Interviewer: What chemical problem does this site pose?

Designer: The target, a type II toxin-antitoxin system RelE/ParE family toxin from Pseudomonadota, offers a helix that mixes acidic and hydrophobic side chains, with loops and strands alongside. An antibody Fv must cover the greasy parts without stranding the polar groups it buries. All structures and outcomes here are computed, with binding judged from modelled interfaces and never measured.

Interviewer: The target sequence is MPSVIVTQSARADLVRLREFLLEHSTQAANRFGRTLADVLDALAVNPRLGRPVESVVGLHRLVIPFGAAGYVLHYRYITDADGLFVLTIRHSREQGD

The starting Fv is VH: QVQLQQSGPEDVKPGASVKISCKASGYSFTNIITPFNWVKQSPGKGLEWLAHIWPNGNANYNPSLKSRATLTVDKSSSTVYLELRSLTSEDSSVYYCARAGIGNPGLAMSYWGQGTTVTVSS VL: DIVMTQTPSSLPVSLGDQASISCRSSQSLLRSNGRTNLEWYLQKPGQSPKLLIYKVSNRASGVPDRFSGSGSGTDFTLKISRVEAEDLGIYYCFQSSQLPFTFGAGTKLELK

Folding the sequences together gives this model.
Amino acid sequence: MPSVIVTQSARADLVRLREFLLEHSTQAANRFGRTLADVLDALAVNPRLGRPVESVVGLHRLVIPFGAAGYVLHYRYITDADGLFVLTIRHSREQGD
Amino acid sequence: QVQLQQSGPEDVKPGASVKISCKASGYSFTNIITPFNWVKQSPGKGLEWLAHIWPNGNANYNPSLKSRATLTVDKSSSTVYLELRSLTSEDSSVYYCARAGIGNPGLAMSYWGQGTTVTVSS
Amino acid sequence: DIVMTQTPSSLPVSLGDQASISCRSSQSLLRSNGRTNLEWYLQKPGQSPKLLIYKVSNRASGVPDRFSGSGSGTDFTLKISRVEAEDLGIYYCFQSSQLPFTFGAGTKLELK
């Protein structure tokens, strides 16, 4: 099972997204944190859960359901190093879903 | 409400194959984060995790199955299948399907089917 | 494979008693990300298993607050503060931290 690493860029995304949710609902912000933690656990068990992005080797795109909308997570799965790197997390409106 | 309805009991002979179905209602297969699990319970014995499959078709199997099992998903009917091949009397058991709850993408098995009894007899 | 050892195998109680069930794993269930995927299930006679506790200490929806889970690393405990008749059955711990996922052998909670 791969090591799942949240990159510096993804950590910045998490801070921004959590702060936005806190402005609206502490409960929503807490639920987001739990949902993301569960997604990272699922990726450790199934690193190919996201769709491959053919333009970049190992790059995957995963839609995370959350309320009426969702989040889009981009990650790279490096099979030789058995590592999974979370690169960005964006709200679905930001990604044009 | 998520509900899991399994196919009926199977009586088969050694060496045969069976295919057990688990139909989900109240579940959207567009939520690819929550897997379906299969769990075995032999008569008078405990529970054994067999395998799980995500709606995208990715699966993991317990090595104890010795490659005799295949999981598949039919999104159009919201149904997950477990096929067991080369059955022996040791496969006589109740087989459960189970999955995580709605809105929680974790691996915890919040919903369970009613179980399917498989009897392998000579 | 991670072996899950439950004790006791049978736990006779009177209604209203406090009950405590132990689960020990052969390897730490703590993942490198700091999370522990340890669950408890109850199976009553003739029924499917039911999720009680996930991630060591979180009660599943609809589970009464007399149930509590605790522990870390390799040692985990399920407690029932006051046993009711509906609590009788077989309790299983389960780890989903490492493949293949594994259950404990079960603890039968039964009347004296």

How do we name residues?

Designer: Numbering runs sequentially along each chain. Antibody residues are marked heavy or light, and the rest belong to the target. Each variant is compared with the parent, the best design so far.

Interviewer: Then what does heavy H52Y + heavy G106H + light R31M do?

Designer: Heavy H52 grazes V45, heavy G106 grazes D38, and light R31 lies loosely against M1, D41 and A44. The combination is predicted to destabilize the complex severely. No reliable binding pose emerges, so the cause cannot be assigned to any one mutation.

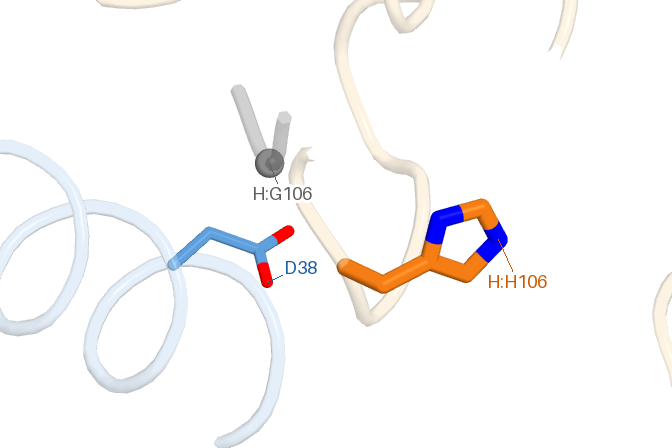
Heavy G106H near D38, with the old residue in gray, the new in orange and the target's residues in blue. The close-ups each come from a single predicted structure, whose polar contacts are dashed; some don't hold up in repeat predictions, and the text doesn't count them.

Interviewer: And heavy I32V, in CDR-H1?

Designer: The isoleucine rests against L49 and L62. Trimming it is expected to make little difference. Valine keeps L49 and loses L62, suggesting that this second contact is dispensable.

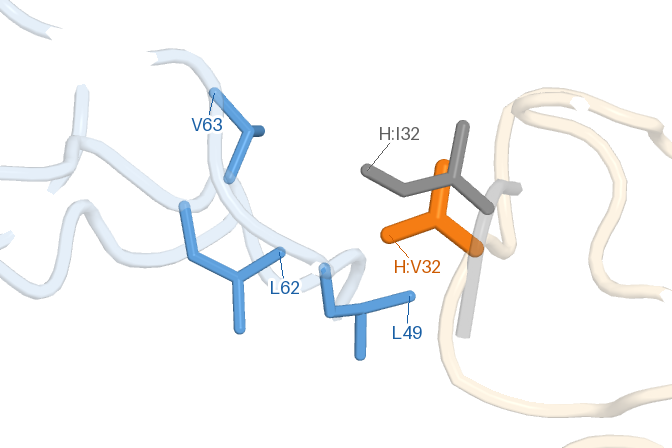
Heavy I32V with target L49, L62 and V63.

Interviewer: What about light F101M?

Designer: This CDR-L3 phenylalanine packs against V45, and the swap is expected to hurt. Methionine still reaches V45, but a flexible chain probably covers it less well than a flat, rigid ring. The parent stays.

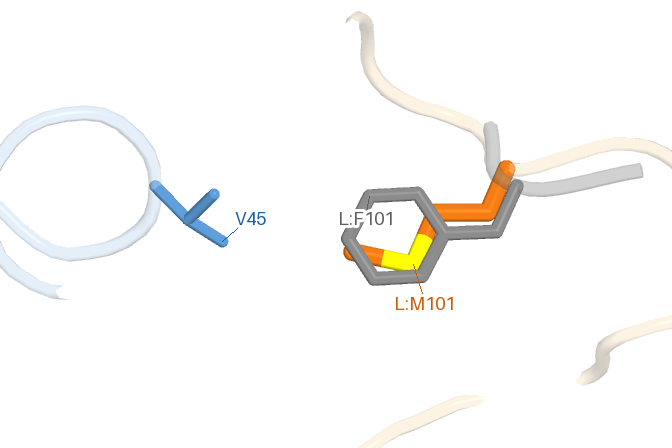
Light F101M beside target V45.

Interviewer: How does heavy N58W fare?

Designer: The asparagine, in CDR-H2, lies against N46 and hydrogen-bonds to it. Tryptophan is predicted to destabilize the complex. It keeps both interactions and adds contact with R48, so the contacts don't explain the loss. Perhaps a compact amide fits this polar loop better.

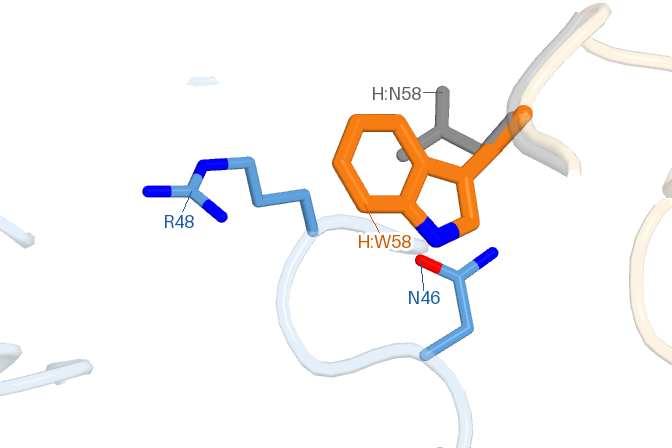
Heavy N58W with target N46 and R48.

Interviewer: What happens with heavy I32P?

Designer: The parent's isoleucine still touches L49 and L62, and proline is predicted to leave stability about the same. It keeps L62 and trades L49 for P65. Together with valine, that suggests some latitude among nonpolar residues here, though neither is adopted.

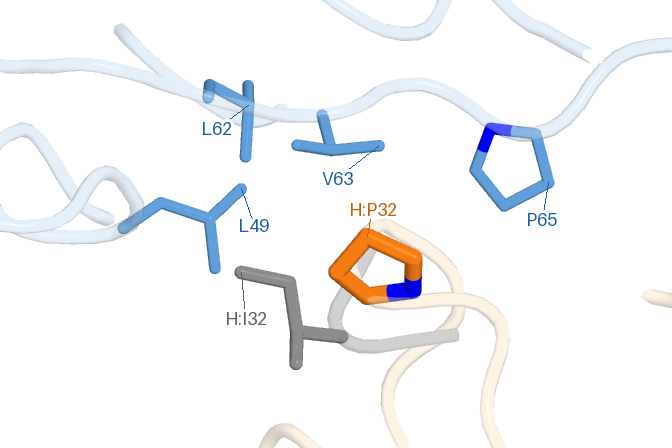
Heavy I32P among target L49, L62, V63 and P65.

Interviewer: And light R35I, in CDR-L1?

Designer: The arginine leans on A37 and forms a salt bridge with D41. The replacement is expected neither to help nor to hurt. Isoleucine only brushes those two residues, so the bridge seems to be worth little in this parent, perhaps because water competes for both charges.

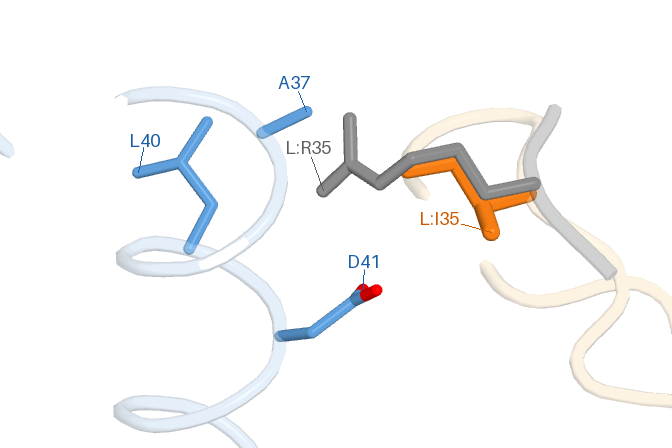
Light R35I near target A37, L40 and D41.

Interviewer: What does light L99E do?

Designer: This CDR-L3 leucine sits against M1. Glutamate is expected to hurt badly, and no dependable pose remains. A carboxylate is costly to strip of water, which probably makes it a poor neighbour for the nonpolar M1 and V45.

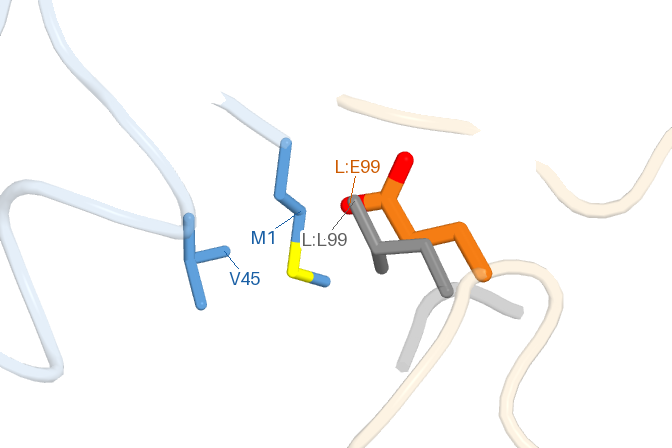
Light L99E with target M1 and V45.

Interviewer: How about light R31V?

Designer: That arginine makes only glancing contact with M1, D41 and A44. Predicted stability is essentially unchanged. Valine has no lasting contact with the target, so the arginine apparently contributes little. We keep the parent.

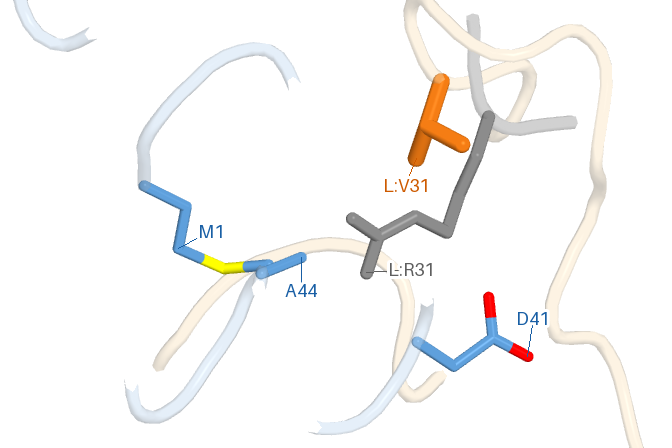
Light R31V near target M1, D41 and A44.

Interviewer: And heavy N60V?

Designer: The CDR-H2 asparagine hydrogen-bonds to the backbone of V45. This mutation is predicted to destabilize the complex. Valine just skims V45 and has no polar group to offer, so the missing bond is the likely cost.

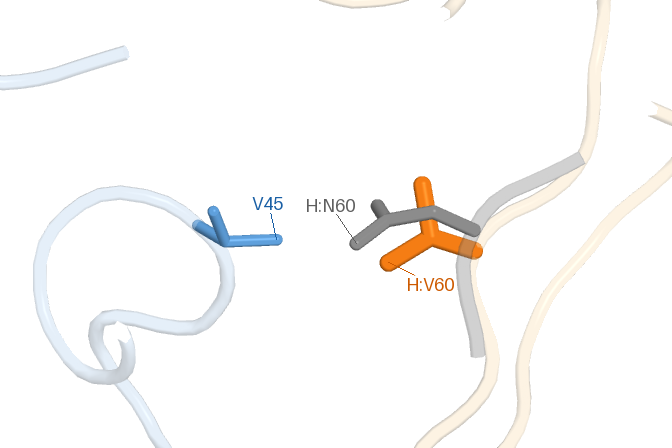
Heavy N60V beside target V45.

Interviewer: What comes of heavy P55L + heavy N104R + light N33Y?

Designer: Heavy P55 has no steady contact, heavy N104 grazes D38, and light N33 hydrogen-bonds to D41. Together the mutations are expected to help, and this variant becomes the parent.

Light Y33 packs against V4, L40 and D41, and hydrogen-bonds to both the side chain and the backbone of D41. Heavy L55 stays clear of the target, while heavy R104 lies near R34, a like charge. Elsewhere, light R31 and light S32 gain hydrogen bonds to the backbones of P2 and V4, respectively, heavy H52 settles onto V45, and heavy I32 loses L62. Tyrosine plausibly suits this mixed surface by pairing a ring with a hydroxyl, but the credit belongs to the three mutations as a set.

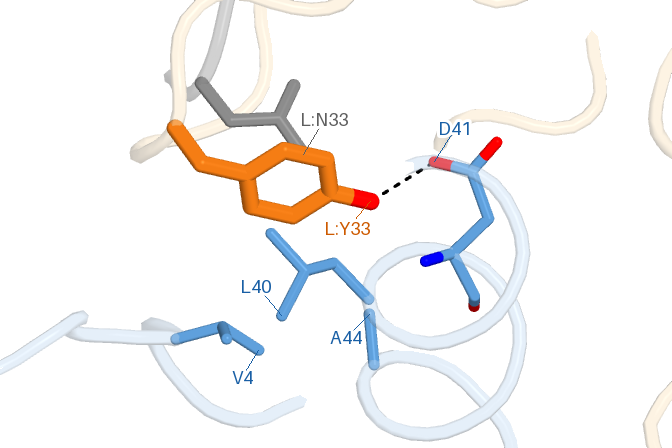
Light N33Y with target V4, L40, D41 and A44.

Interviewer: From there, what about light S96A?

Designer: This CDR-L3 serine makes no steady contact with the target. Alanine is predicted to stabilize the complex, so it is carried forward into a new parent. It makes no contact either, though heavy I32 regains L62 and light R31 loses its bond to P2. The effect is presumably indirect, perhaps through how the loops sit.

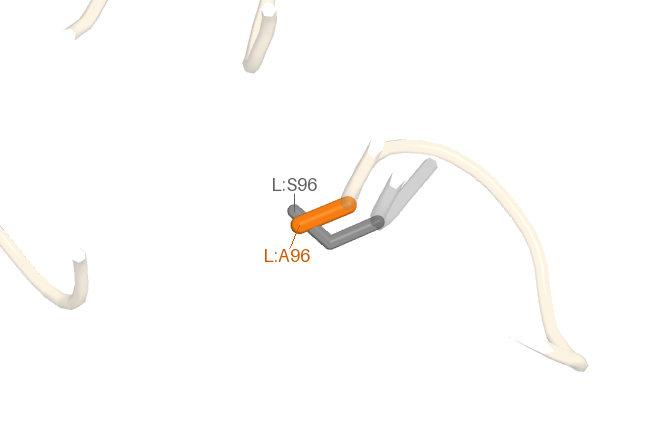
Light S96A, with no target residue close enough to be drawn.

Interviewer: How does heavy L107F + light S97Y + light L99F turn out?

Designer: Heavy L107, in CDR-H3, lies across D38, D41 and A42 on the helix. Light S97 brushes M1, and light L99 now packs against both M1 and V45. The set is predicted to destabilize the complex greatly.

Heavy F107 leaves its three partners for V45, light F99 keeps only V45, and light Y97 hardly reaches M1 or V45. Heavy I32 and heavy I33 lose L62, and heavy H52 loses V45. Three added rings may crowd the space around V45 and shift the fit.

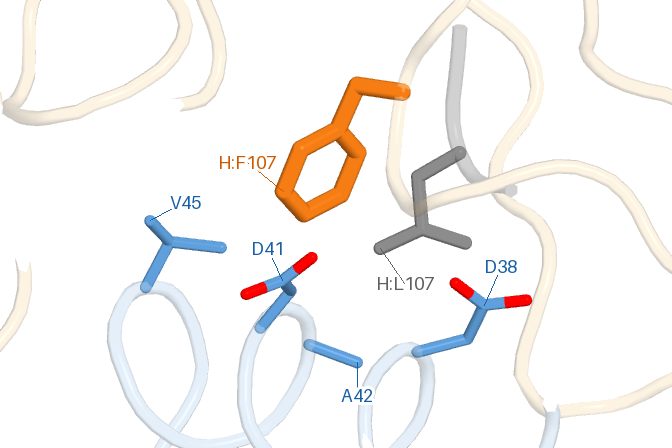
Heavy L107F with target D38, D41, A42 and V45.

Interviewer: And heavy I33V + heavy G106L + light R35F?

Designer: Heavy I33 contacts V39 and L62, and heavy G106 grazes D38. In this parent, light R35 packs against A37 and D41, bonds to the A37 backbone, and forms salt bridges with D38 and D41. The variant is expected to hurt a great deal.

Heavy V33 moves to L49, heavy L106 presses against D38, and light F35 retains only packing with A37. New salt bridges, from heavy R104 to D38 and light K55 to D41, don't rescue it. Lost hydrophobic packing and greasy groups beside the acids could both matter, and this variant cannot separate them.

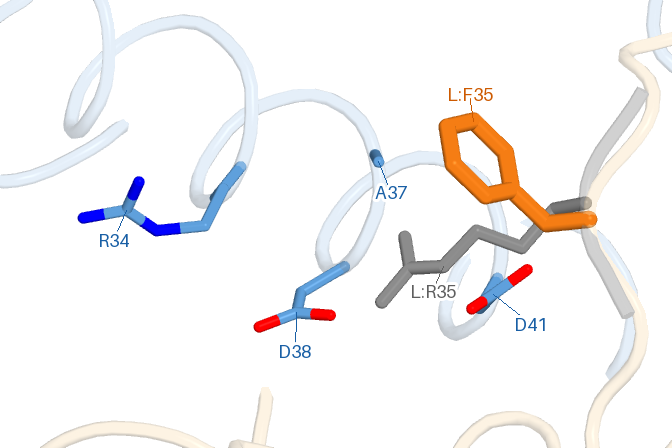
Light R35F near target R34, A37, D38 and D41.

Interviewer: What of heavy G103Q + light S97Y + light Q98Y?

Designer: Heavy G103 skims R34 and D38, while both light residues just reach M1. A large destabilization of the complex is predicted. Light Y97 packs against M1, but light Y98 only brushes it and heavy Q103 has no steady contact. Heavy I33 loses L62, heavy H52 loses V45, and light S32 loses its bond to V4. The added bulk may displace the loops, although no single mutation can be blamed.

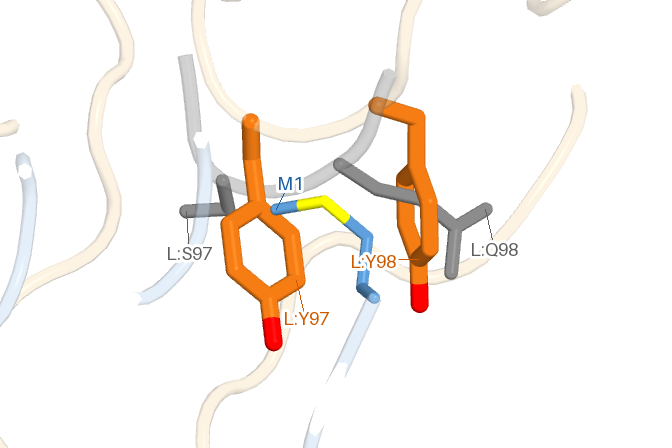
Light S97Y and light Q98Y beside target M1.

Interviewer: What happens with heavy W54T + heavy N60D + heavy G103E?

Designer: Heavy W54 spans V45, N46 and L49, heavy N60 bonds to the V45 backbone, and heavy G103 lies near R34 and D38. These changes are expected to hurt severely, and they leave no credible pose. The variant removes a broad ring and an amide donor while adding two negative charges facing an acidic helix. Any of those could contribute.

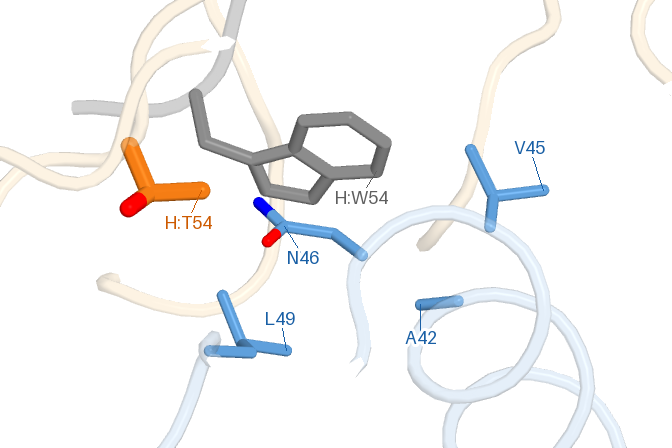
Heavy W54T with target A42, V45, N46 and L49.

Interviewer: And light L99F on its own?

Designer: The leucine touches M1 and V45. Phenylalanine is predicted to destabilize the complex, though less than the triple that included it. It keeps both partners, but heavy N60 loses its backbone bond, heavy H52 loses V45, and heavy I32 loses L62. Despite a few new contacts elsewhere, the larger ring seems to unsettle the heavy chain's fit.

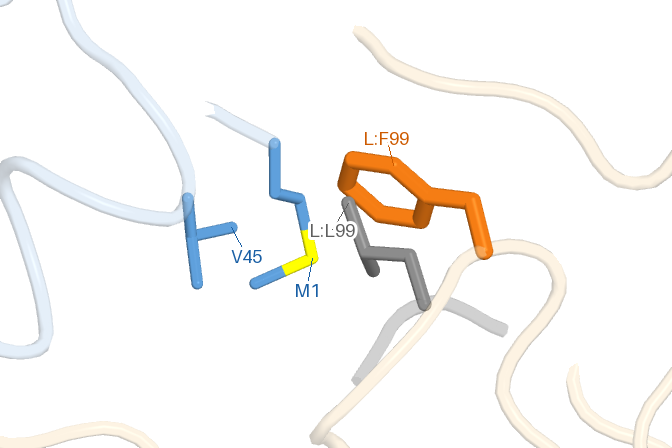
Light L99F with target M1 and V45.

Interviewer: How does heavy N60L fare?

Designer: The parent's asparagine holds its hydrogen bond to the V45 backbone. Leucine is expected to hurt considerably. It packs against V45 but cannot make that bond, while heavy H52 loses its packing with V45 and heavy N58 its packing with N46. As with valine, nonpolar contact seems a poor substitute for the amide.

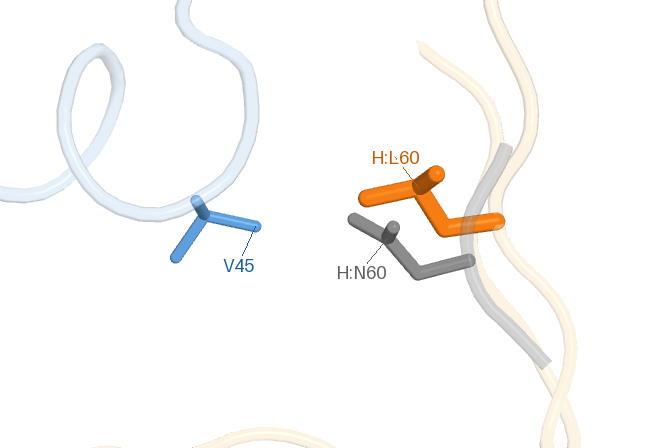
Heavy N60L beside target V45.

Interviewer: Which design comes out best overall?

Designer: The one carrying heavy P55L + heavy N104R + light N33Y + light S96A. It is predicted to form a more stable complex than the starting Fv, with moderate confidence in the modelled interface.

Its sequence is VH: QVQLQQSGPEDVKPGASVKISCKASGYSFTNIITPFNWVKQSPGKGLEWLAHIWLNGNANYNPSLKSRATLTVDKSSSTVYLELRSLTSEDSSVYYCARAGIGRPGLAMSYWGQGTTVTVSS VL: DIVMTQTPSSLPVSLGDQASISCRSSQSLLRSYGRTNLEWYLQKPGQSPKLLIYKVSNRASGVPDRFSGSGSGTDFTLKISRVEAEDLGIYYCFQASQLPFTFGAGTKLELK

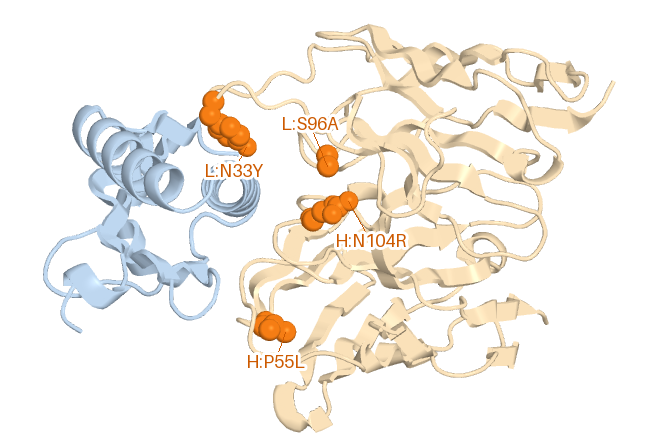
The final complex, with the target in pale blue, the antibody in pale orange and side chains that differ from the start as orange spheres.

Interviewer: So what does this target want from a binder?

Designer: The predictions favor a close fit around V45, with leucine at light 99, phenylalanine at light 101, and asparagines at heavy 60 and heavy 58 bonding to the V45 backbone and N46. Single mutations support each of these choices, and also alanine at light 96, away from the interface.

The best model also has heavy W54 across V45, N46 and L49, heavy I33 on V39 and L62, and heavy L107 along the helix. Light Y33, light R35 and light N37 supply polar partners for D41. These roles are less certain, since none is isolated by a single mutation in the final design. Heavy 32, light 31 and light 35 tolerate substitution in the starting Fv, though light R35 makes more contacts later.

The predictions argue against an acid or a larger ring at light 99, aliphatic replacements at heavy 60, tryptophan at heavy 58, and several bulky additions to the CDR3 loops at once.